Engineer: The target is a bacterial acetyltransferase: MDWQYENGRIYSTDENGELMCEATFIRKENGEMDIDHTYVNPVLRGQGVAAQMMEVVAEYFRKEQLKTTATCSYANIWLKRHEKLYPDILSEDTSDQAVACKIDGKH

The starting binder is this nanobody: QLQLVESGGGLVQAGGSMRLSCAASGSKFSFTSGWHRQAPGKQRELVAAIASRSTAYDDSVKGRFTISRDNTKNTVYLQMNSLKVEDTAVYYCARVGDDTLEWDYWGQGTQVTVSS

Computed backbone of the complex, before any changes:
């Protein structure tokens, strides 16, 4: 897939300009990011596109030396499941909360 | 349907090396794969994991084991060096389900026996 990078947005479109997938993120007051939305076009469902998109987002944050939380439920679970693979992009703002190592994958 | 088949197990002397392979077939696509092992009487434990550009290892194997991937063959490898008797286990490859984000797909397992 061909990835497009904009301020606060990583996405891909098809040859007709239709949105295929998208992740959005905002900068929080502490300077860290929050992934607040993910989208995969229904025509791509079941093809691993959401996981591929999260890998692209994670590699971008790593390259930019950014740390993130996620309020988007899919991204939140993905970050927790990949915490050993991408520890460098995980928010360090956990001083007031116990880190949940257990991830509930059901919705 | 995604199917995972391990190969490369067997008997090896302590201090030796062995390479496990995990070939995937089917239409399902996933980036995150891992190797787990289960010794007799123990719980299954994650040994190594690989995402697109990241790897992680259990502390007991760090520096001795290397996980890698060949995307053209849809195959994940575990290179095991400096093997110890305590590495004796059934080794399973697994992949994370794209929708569930759980270890949903498992191979049948391959026995690794390290003799002293």
């Amino acid at each position: 897939m061909d990835w497009q990078y904009e301020n606060g947005r990583i996405y891909s479109t098809d040859e007709n300009g239709e949105l295929m997938c998208e992740a959005t993120f905002i900068r929080k007051e502490n300077g860290e990011m929050d992934i607040d939305h993910t989208y995969v076009n229904p025509v791509l469902r079941g093809q691993g596109v959401a996981a591929q998109m999260m890998e692209v987002v994670a590699e971008y944050f790593r390259k930019e030396q950014l740390k993130t939380t996620a309020t988007c439920s899919y991204a939140n679970i993905w970050l927790k499941r990949h915490e050993k693979l991408y520890p460098d992009i995980l928010s360090e703002d956990t001083s007031d909360q116990a880190v949940a190592c257990k991830i509930d994958g059901k919705h | 349907q995604l199917q995972l088949v391990e190969s490369g197990g067997g008997l090896v002397q302590a201090g030796g090396s062995m390479r496990l392979s995990c070939a995937a077939s089917g239409s399902k696509f996933s980036f995150t794969s891992g190797w787990h092992r289960q010794a007799p009487g123990k719980q299954r434990e994650l040994v190594a994991a690989i995402a697109s550009r990241s790897t992680a290892y259990d502390d007991s194997v760090k520096g001795r084991f290397t996980i890698s991937r060949d995307n053209t063959k849809n195959t994940v490898y575990l290179q095991m060096n400096s093997l110890k008797v305590e590495d004796t286990a059934v080794y399973y490859c697994a992949r994370v389900g794209d929708d569930t984000l759980e270890w949903d797909y498992w191979g049948q397992g391959t026995q690794v026996t390290v003799s002293s």

Analyst: All structures and outcomes here are computed predictions, with no experimental check.

Engineer: Which direction does binding move with p.Phe29Trp + p.Leu101Val in the binder?

Analyst: Downward, in the prediction. Binder Leu101, in CDR3, rests against target Tyr74, Ile77 and Trp78, and its backbone hydrogen-bonds to target Arg81. Binder Phe29, in CDR1, only grazes target Gln47 and Gly48. The shorter valine may fill the hydrophobic patch less well, but this candidate has no reliable pose, and either mutation could be responsible. The starting design remains the reference.

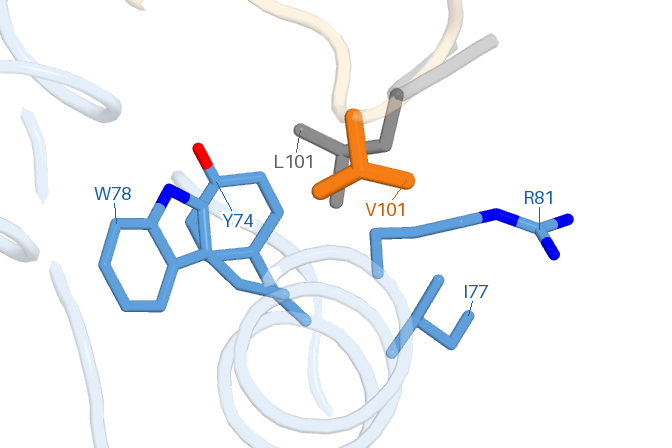
Binder p.Leu101Val beside target Tyr74, Ile77, Trp78 and Arg81, with the old side chain gray, the new one orange and target residues blue. Here and below, any dashes link polar atoms that lie close in one sampled model; the text counts only contacts that most of the models share.

Engineer: Would p.Ser54Val + p.Leu101Phe make the binder better?

Analyst: Probably not; it is predicted to be worse. Binder Ser54, in CDR2, hydrogen-bonds to target Arg62 and the backbone of target Leu85. Valine has no hydroxyl to offer there, while phenylalanine at 101 keeps the hydrophobic character but changes the shape. With no trustworthy placement, neither explanation is settled.

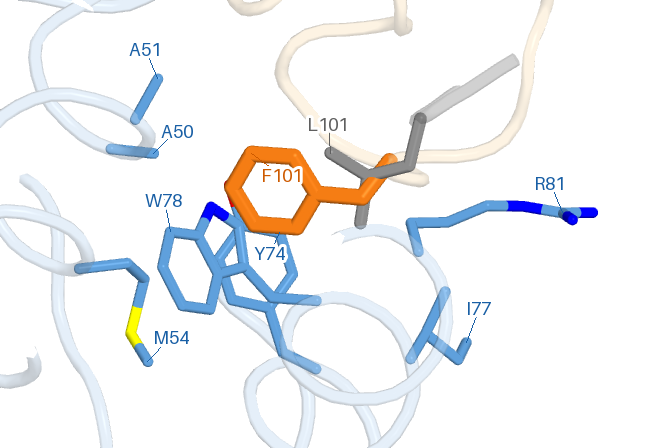
Binder p.Leu101Phe with target residues including Tyr74, Ile77, Trp78 and Arg81.

Engineer: Suppose someone swaps in p.Thr55Ile + p.Ala56Val. Would that be an upgrade for binding?

Analyst: No, a predicted downgrade. In the binder's CDR2, Ala56 sits against target Lys84 and Leu85, while Thr55 just brushes that leucine. Both replacements add bulk, which might hold the loop away from the target helix, though the new contacts are uncertain.

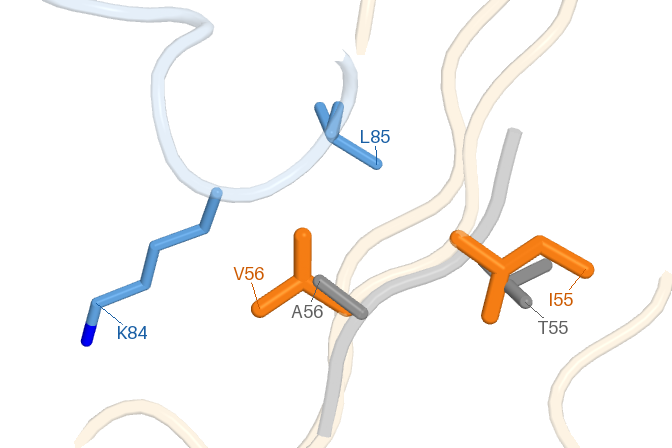
Binder p.Thr55Ile + p.Ala56Val, laid onto the reference pose, near target Lys84 and Leu85.

Engineer: Say what p.Leu101Asp does to the interaction with the target.

Analyst: It greatly loosens the modelled interaction, leaving no dependable pose. This mutation stands alone, so the effect belongs to binder position 101. Aspartate would put a short, charged side chain against target Tyr74, Ile77 and Trp78. Burying a charge is costly, and leucine's hydrophobic contact is presumably lost too.

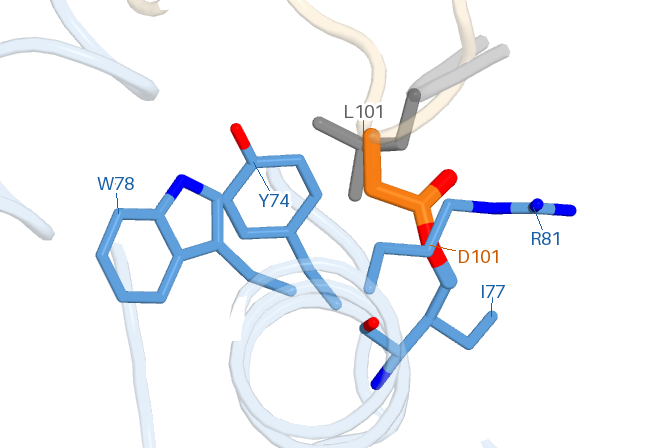
Binder p.Leu101Asp beside target Tyr74, Ile77, Trp78 and Arg81.

Engineer: What's p.Ala51Phe likely to do to binding?

Analyst: Likely diminish it sharply, according to the prediction. Binder Ala51, in CDR2, meets target Leu85 with just a methyl group. The candidate cannot be placed with confidence, but the natural inference is crowding: a hydrophobic ring suits leucine chemically only if there is room for it.

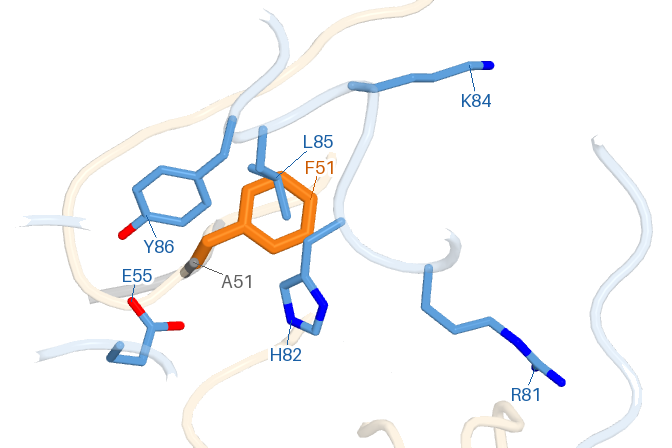
Binder p.Ala51Phe, laid onto the reference pose, with target residues including Glu55, His82, Leu85 and Tyr86.

Engineer: Which way does binding move with p.Ala56Ser + p.Leu101Thr?

Analyst: Downward, as computed. Both mutations put a hydroxyl where the binder has a nonpolar contact: Ala56 against target Lys84 and Leu85, and Leu101 against the patch around target Ile77. Added polarity may suit these surfaces poorly, but no clear pose emerges and the effects cannot be separated.

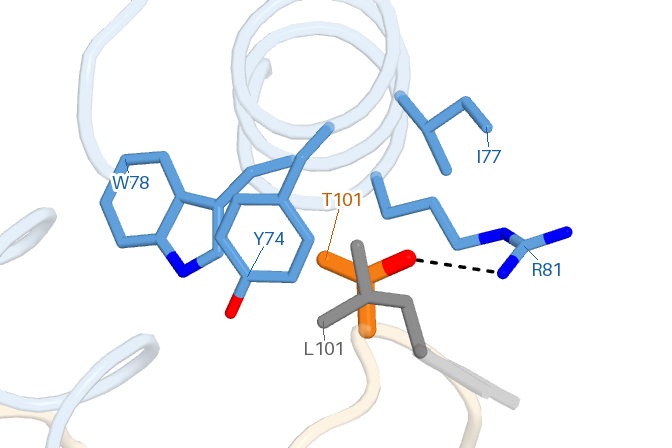
Binder p.Leu101Thr near target Tyr74, Ile77, Trp78 and Arg81.

Engineer: Would p.Phe31Ser + p.Ser54Asp improve the binder?

Analyst: Probably not; the prediction looks worse. Binder Phe31, in CDR1, lightly touches target Ala51, Gln52 and Glu55, and serine removes its ring. Aspartate at binder position 54 might seem a match for target Arg62, but its side chain cannot donate a hydrogen bond as serine's can. Where either new residue settles is unclear.

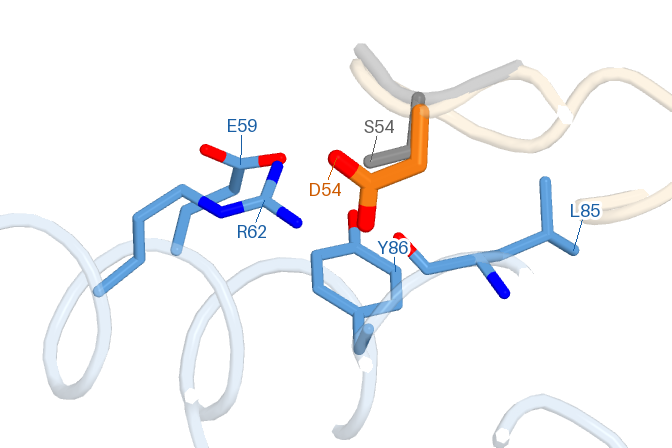
Binder p.Ser54Asp, laid onto the reference pose, near target Glu59, Arg62, Leu85 and Tyr86.

Engineer: Suppose the candidate carries p.Ser52Arg + p.Thr55Val. Is that an upgrade?

Analyst: Yes, a predicted upgrade, and both mutations enter the reference. Binder Ser52, in CDR2, lies against target Glu55 and makes a backbone hydrogen bond to it. Arg52 keeps the packing, without that bond in this model, and forms a salt bridge with target Glu59. Binder Val55, like threonine, only skims target Leu85. Elsewhere, binder Arg53 gains a salt bridge with target Glu59, and binder Val96 settles against target Arg81. Positive charge facing an acidic helix is a plausible cause, though the mutations arrive together.

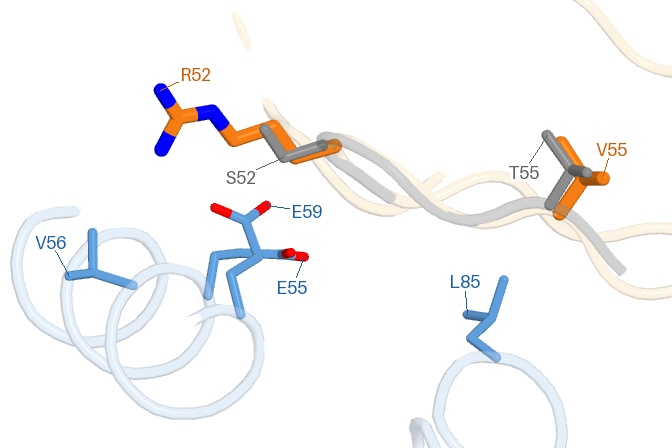
Binder p.Ser52Arg + p.Thr55Val with target Glu55, Val56, Glu59 and Leu85.

Engineer: Say what p.Ser54Lys + p.Asp98Tyr does to the interaction.

Analyst: It is predicted to loosen it severely. Lysine would bring positive charge near target Arg62, which binder Ser54 hydrogen-bonds to. Binder Asp98, in CDR3, fits against target Gly48 and Ala51, with a backbone hydrogen bond to target Tyr74, and tyrosine may be too large there. Lacking a credible pose, repulsion and crowding remain guesses.

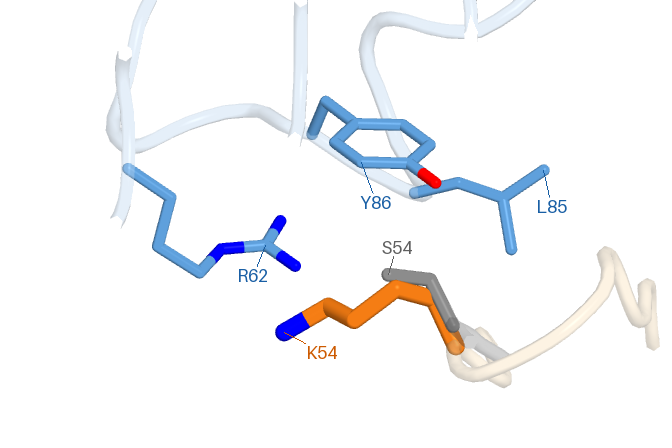
Binder p.Ser54Lys beside target Arg62, Leu85 and Tyr86.

Engineer: What's p.Ala49Tyr + p.Asp99Met likely to do to binding?

Analyst: Likely diminish it a great deal, as modelled. Binder Ala49 is another small CDR2 residue against target Leu85, whereas binder Asp99, in CDR3, hardly reaches target Gly46 and Tyr74. A tyrosine ring could obstruct the close fit around the leucine, but the arrangement is unresolved and methionine may contribute.

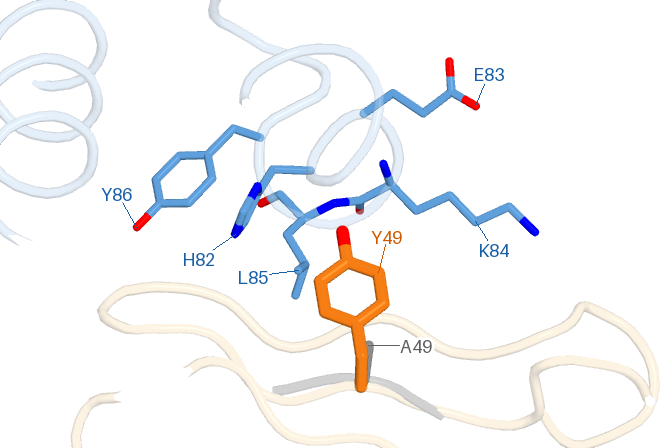
Binder p.Ala49Tyr, laid onto the reference pose, near target His82 through Tyr86.

Engineer: Which direction does binding move with p.Val55Thr + p.Asp99Ile?

Analyst: Upward, in the prediction, so this becomes the reference. Binder position 55 returns to threonine, with glancing contact to target Lys84 and Leu85. Binder Ile99 only brushes target Tyr74 and no longer reaches target Gly46. Elsewhere, binder Phe31 now rests on target Ala51, while binder Arg53 loses its salt bridge with target Glu59. These contacts do not clearly explain the gain.

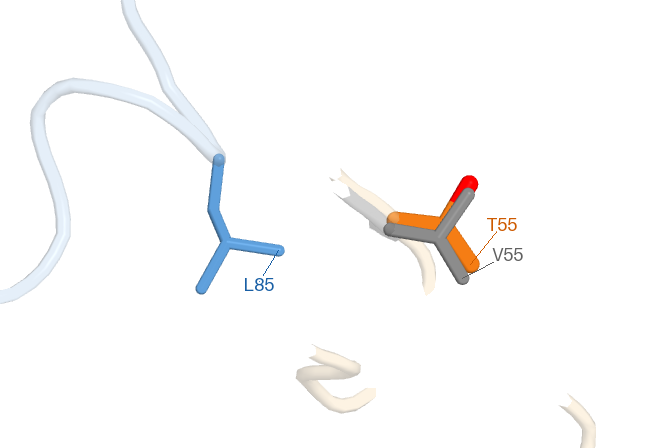
Binder p.Val55Thr beside target Leu85.

Engineer: Would p.Asp98Phe make the binder better?

Analyst: Probably not; it is computed to be far worse. In the reference, binder Asp98 nestles against target Gly48 and hydrogen-bonds to its backbone. A phenylalanine side chain cannot make that bond and needs much more space. No convincing pose results, which suggests that this target loop prefers a compact, polar partner.

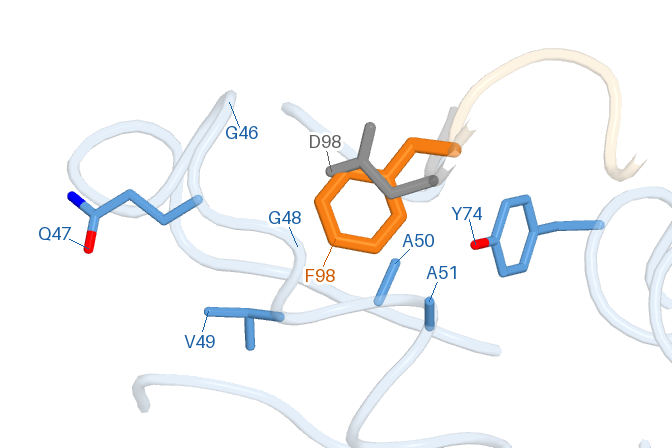
Binder p.Asp98Phe, laid onto the reference pose, near target Gly46 through Ala51 and Tyr74.

Engineer: Suppose someone swaps in p.Ala51Trp + p.Ser54Asn. An upgrade for binding?

Analyst: No, a large predicted downgrade. Binder Ala51 and Ser54 both lie against target Leu85. Tryptophan probably crowds that spot, consistent with phenylalanine alone at 51. Asparagine can still hydrogen-bond, but its extra length may disturb the geometry. The new contacts cannot be read reliably.

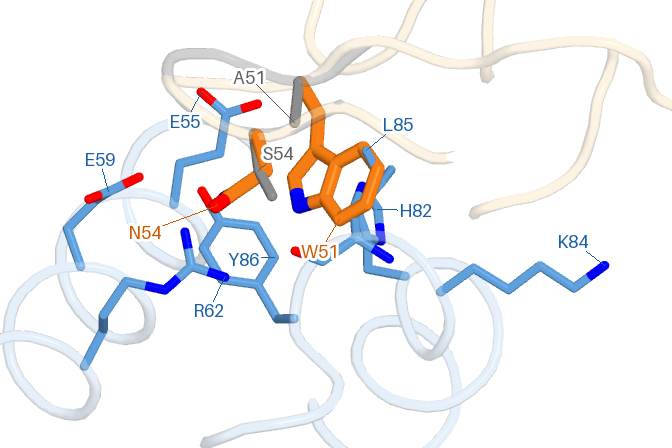
Binder p.Ala51Trp + p.Ser54Asn, laid onto the reference pose, with target residues including Glu55, Arg62, Leu85 and Tyr86.

Engineer: Say what p.Arg53Ile + p.Trp103Ser does to the interaction.

Analyst: It loosens the predicted interaction drastically. Binder Arg53, in CDR2, leans on target Glu59, and isoleucine removes both its reach and its complementary charge. Binder Trp103, in CDR3, scarcely touches target Arg81, but its ring might support the binder's own loop. The pose is uncertain, and either loss could matter.

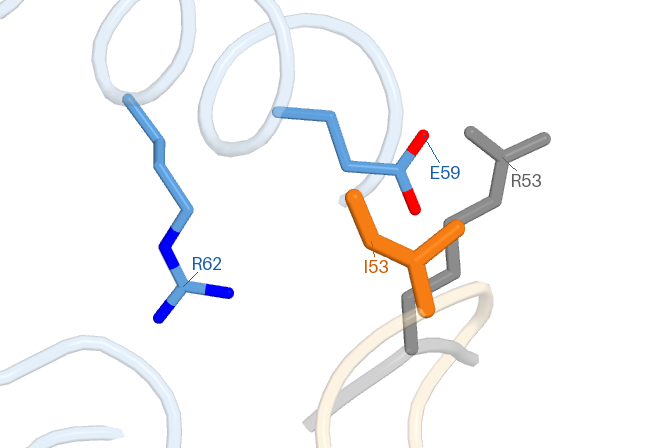
Binder p.Arg53Ile near target Glu59 and Arg62.

Engineer: What's p.Ser54Gly + p.Glu102Asp likely to do to binding?

Analyst: It is expected to diminish it greatly. Glycine removes the hydroxyl of binder Ser54 and makes the backbone more flexible. Binder Glu102, in CDR3, forms a salt bridge with target Arg81; aspartate keeps the charge but may fall short of that partner. Both ideas are inferences, since the candidate has no well-defined placement.

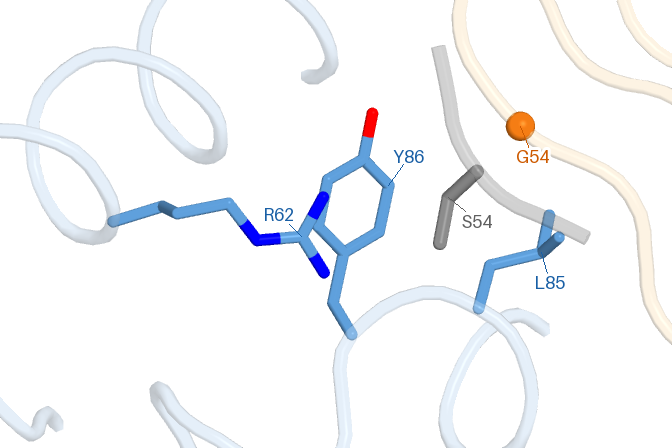
Binder p.Ser54Gly beside target Arg62, Leu85 and Tyr86.

Engineer: Which way does binding move with p.Ala49Arg + p.Val96Ile?

Analyst: Steeply downward, as modelled. Arginine would put a long, charged chain where binder Ala49 meets target Leu85, close to the target's positive Lys84. Isoleucine enlarges binder Val96, a CDR3 residue against target Arg81. No pose is secure. Crowding at 49 would also fit the tyrosine candidate, though neither isolates that position.

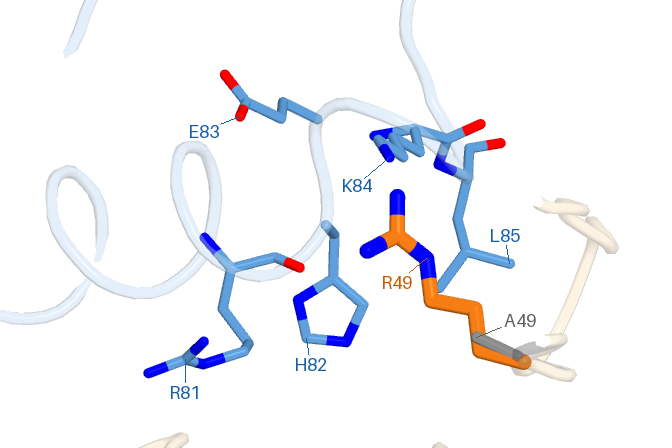
Binder p.Ala49Arg, laid onto the reference pose, near target Arg81 through Leu85.

Engineer: Would p.Val96Met make the binder better?

Analyst: Probably, yes; predicted binding improves, and the mutation joins the reference. Where valine lies against target Arg81, methionine also reaches target His82. Its longer, flexible, unbranched chain may follow that helix surface better. The salt bridge from binder Arg52 to target Glu59 is regained in this model, while binder Thr32, in CDR1, loses its packing against target His82 but keeps its hydrogen bond.

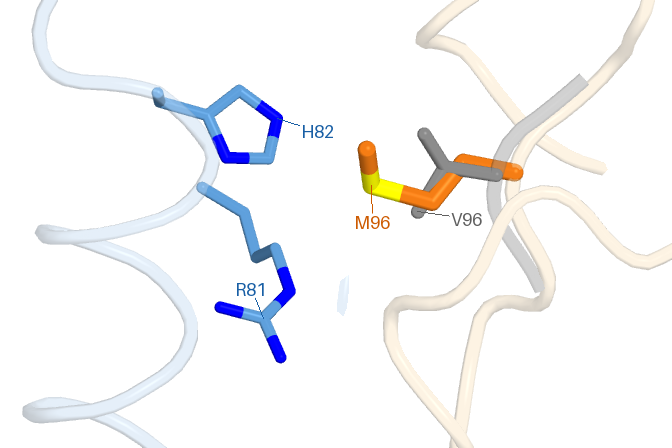
Binder p.Val96Met beside target Arg81 and His82.

Engineer: Which candidate ranks best overall?

Analyst: The one carrying p.Ser52Arg + p.Val96Met + p.Asp99Ile. It is predicted to be far better than the start, with moderate confidence in its interface.

Its sequence is: QLQLVESGGGLVQAGGSMRLSCAASGSKFSFTSGWHRQAPGKQRELVAAIARRSTAYDDSVKGRFTISRDNTKNTVYLQMNSLKVEDTAVYYCARMGDITLEWDYWGQGTQVTVSS

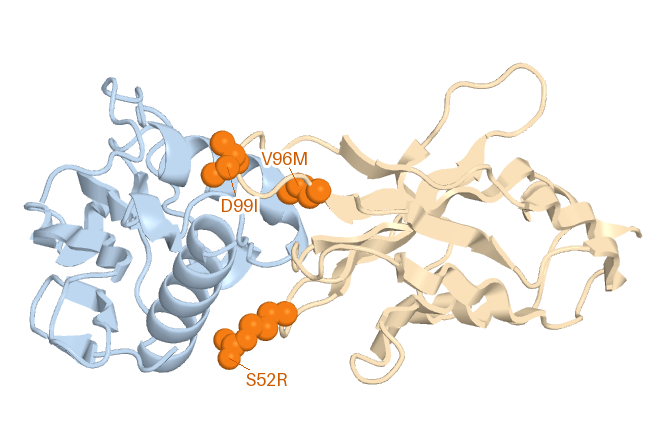
The whole final complex, with the target pale blue, the binder pale orange and side chains that differ from the start as orange spheres.

Engineer: What does this target want from a binder?

Analyst: The predictions favor small CDR2 residues around target Leu85: binder Ala49, Ala51 and Ala56, plus Ser54 to hydrogen-bond to that leucine's backbone. They favor binder Arg52 and Arg53 facing the acidic helix that carries target Glu55 and Glu59. In CDR1, binder Phe31 now rests on target Gln52, and binder Thr32 supplies a polar partner for target His82.

In CDR3, they favor leucine at 101 against target Tyr74, Ile77 and Trp78, methionine at 96 along target Arg81 and His82, aspartate at 98 for the backbone of target Gly48, and glutamate at 102 to pair with target Arg81.

The clearest things to avoid, each predicted from a lone binder mutation, are a bulky ring at 51 or 98 and a negative charge at 101. Enlarging binder Ala49 or replacing binder Ser54 also looks unfavorable, though that evidence comes only from paired mutations.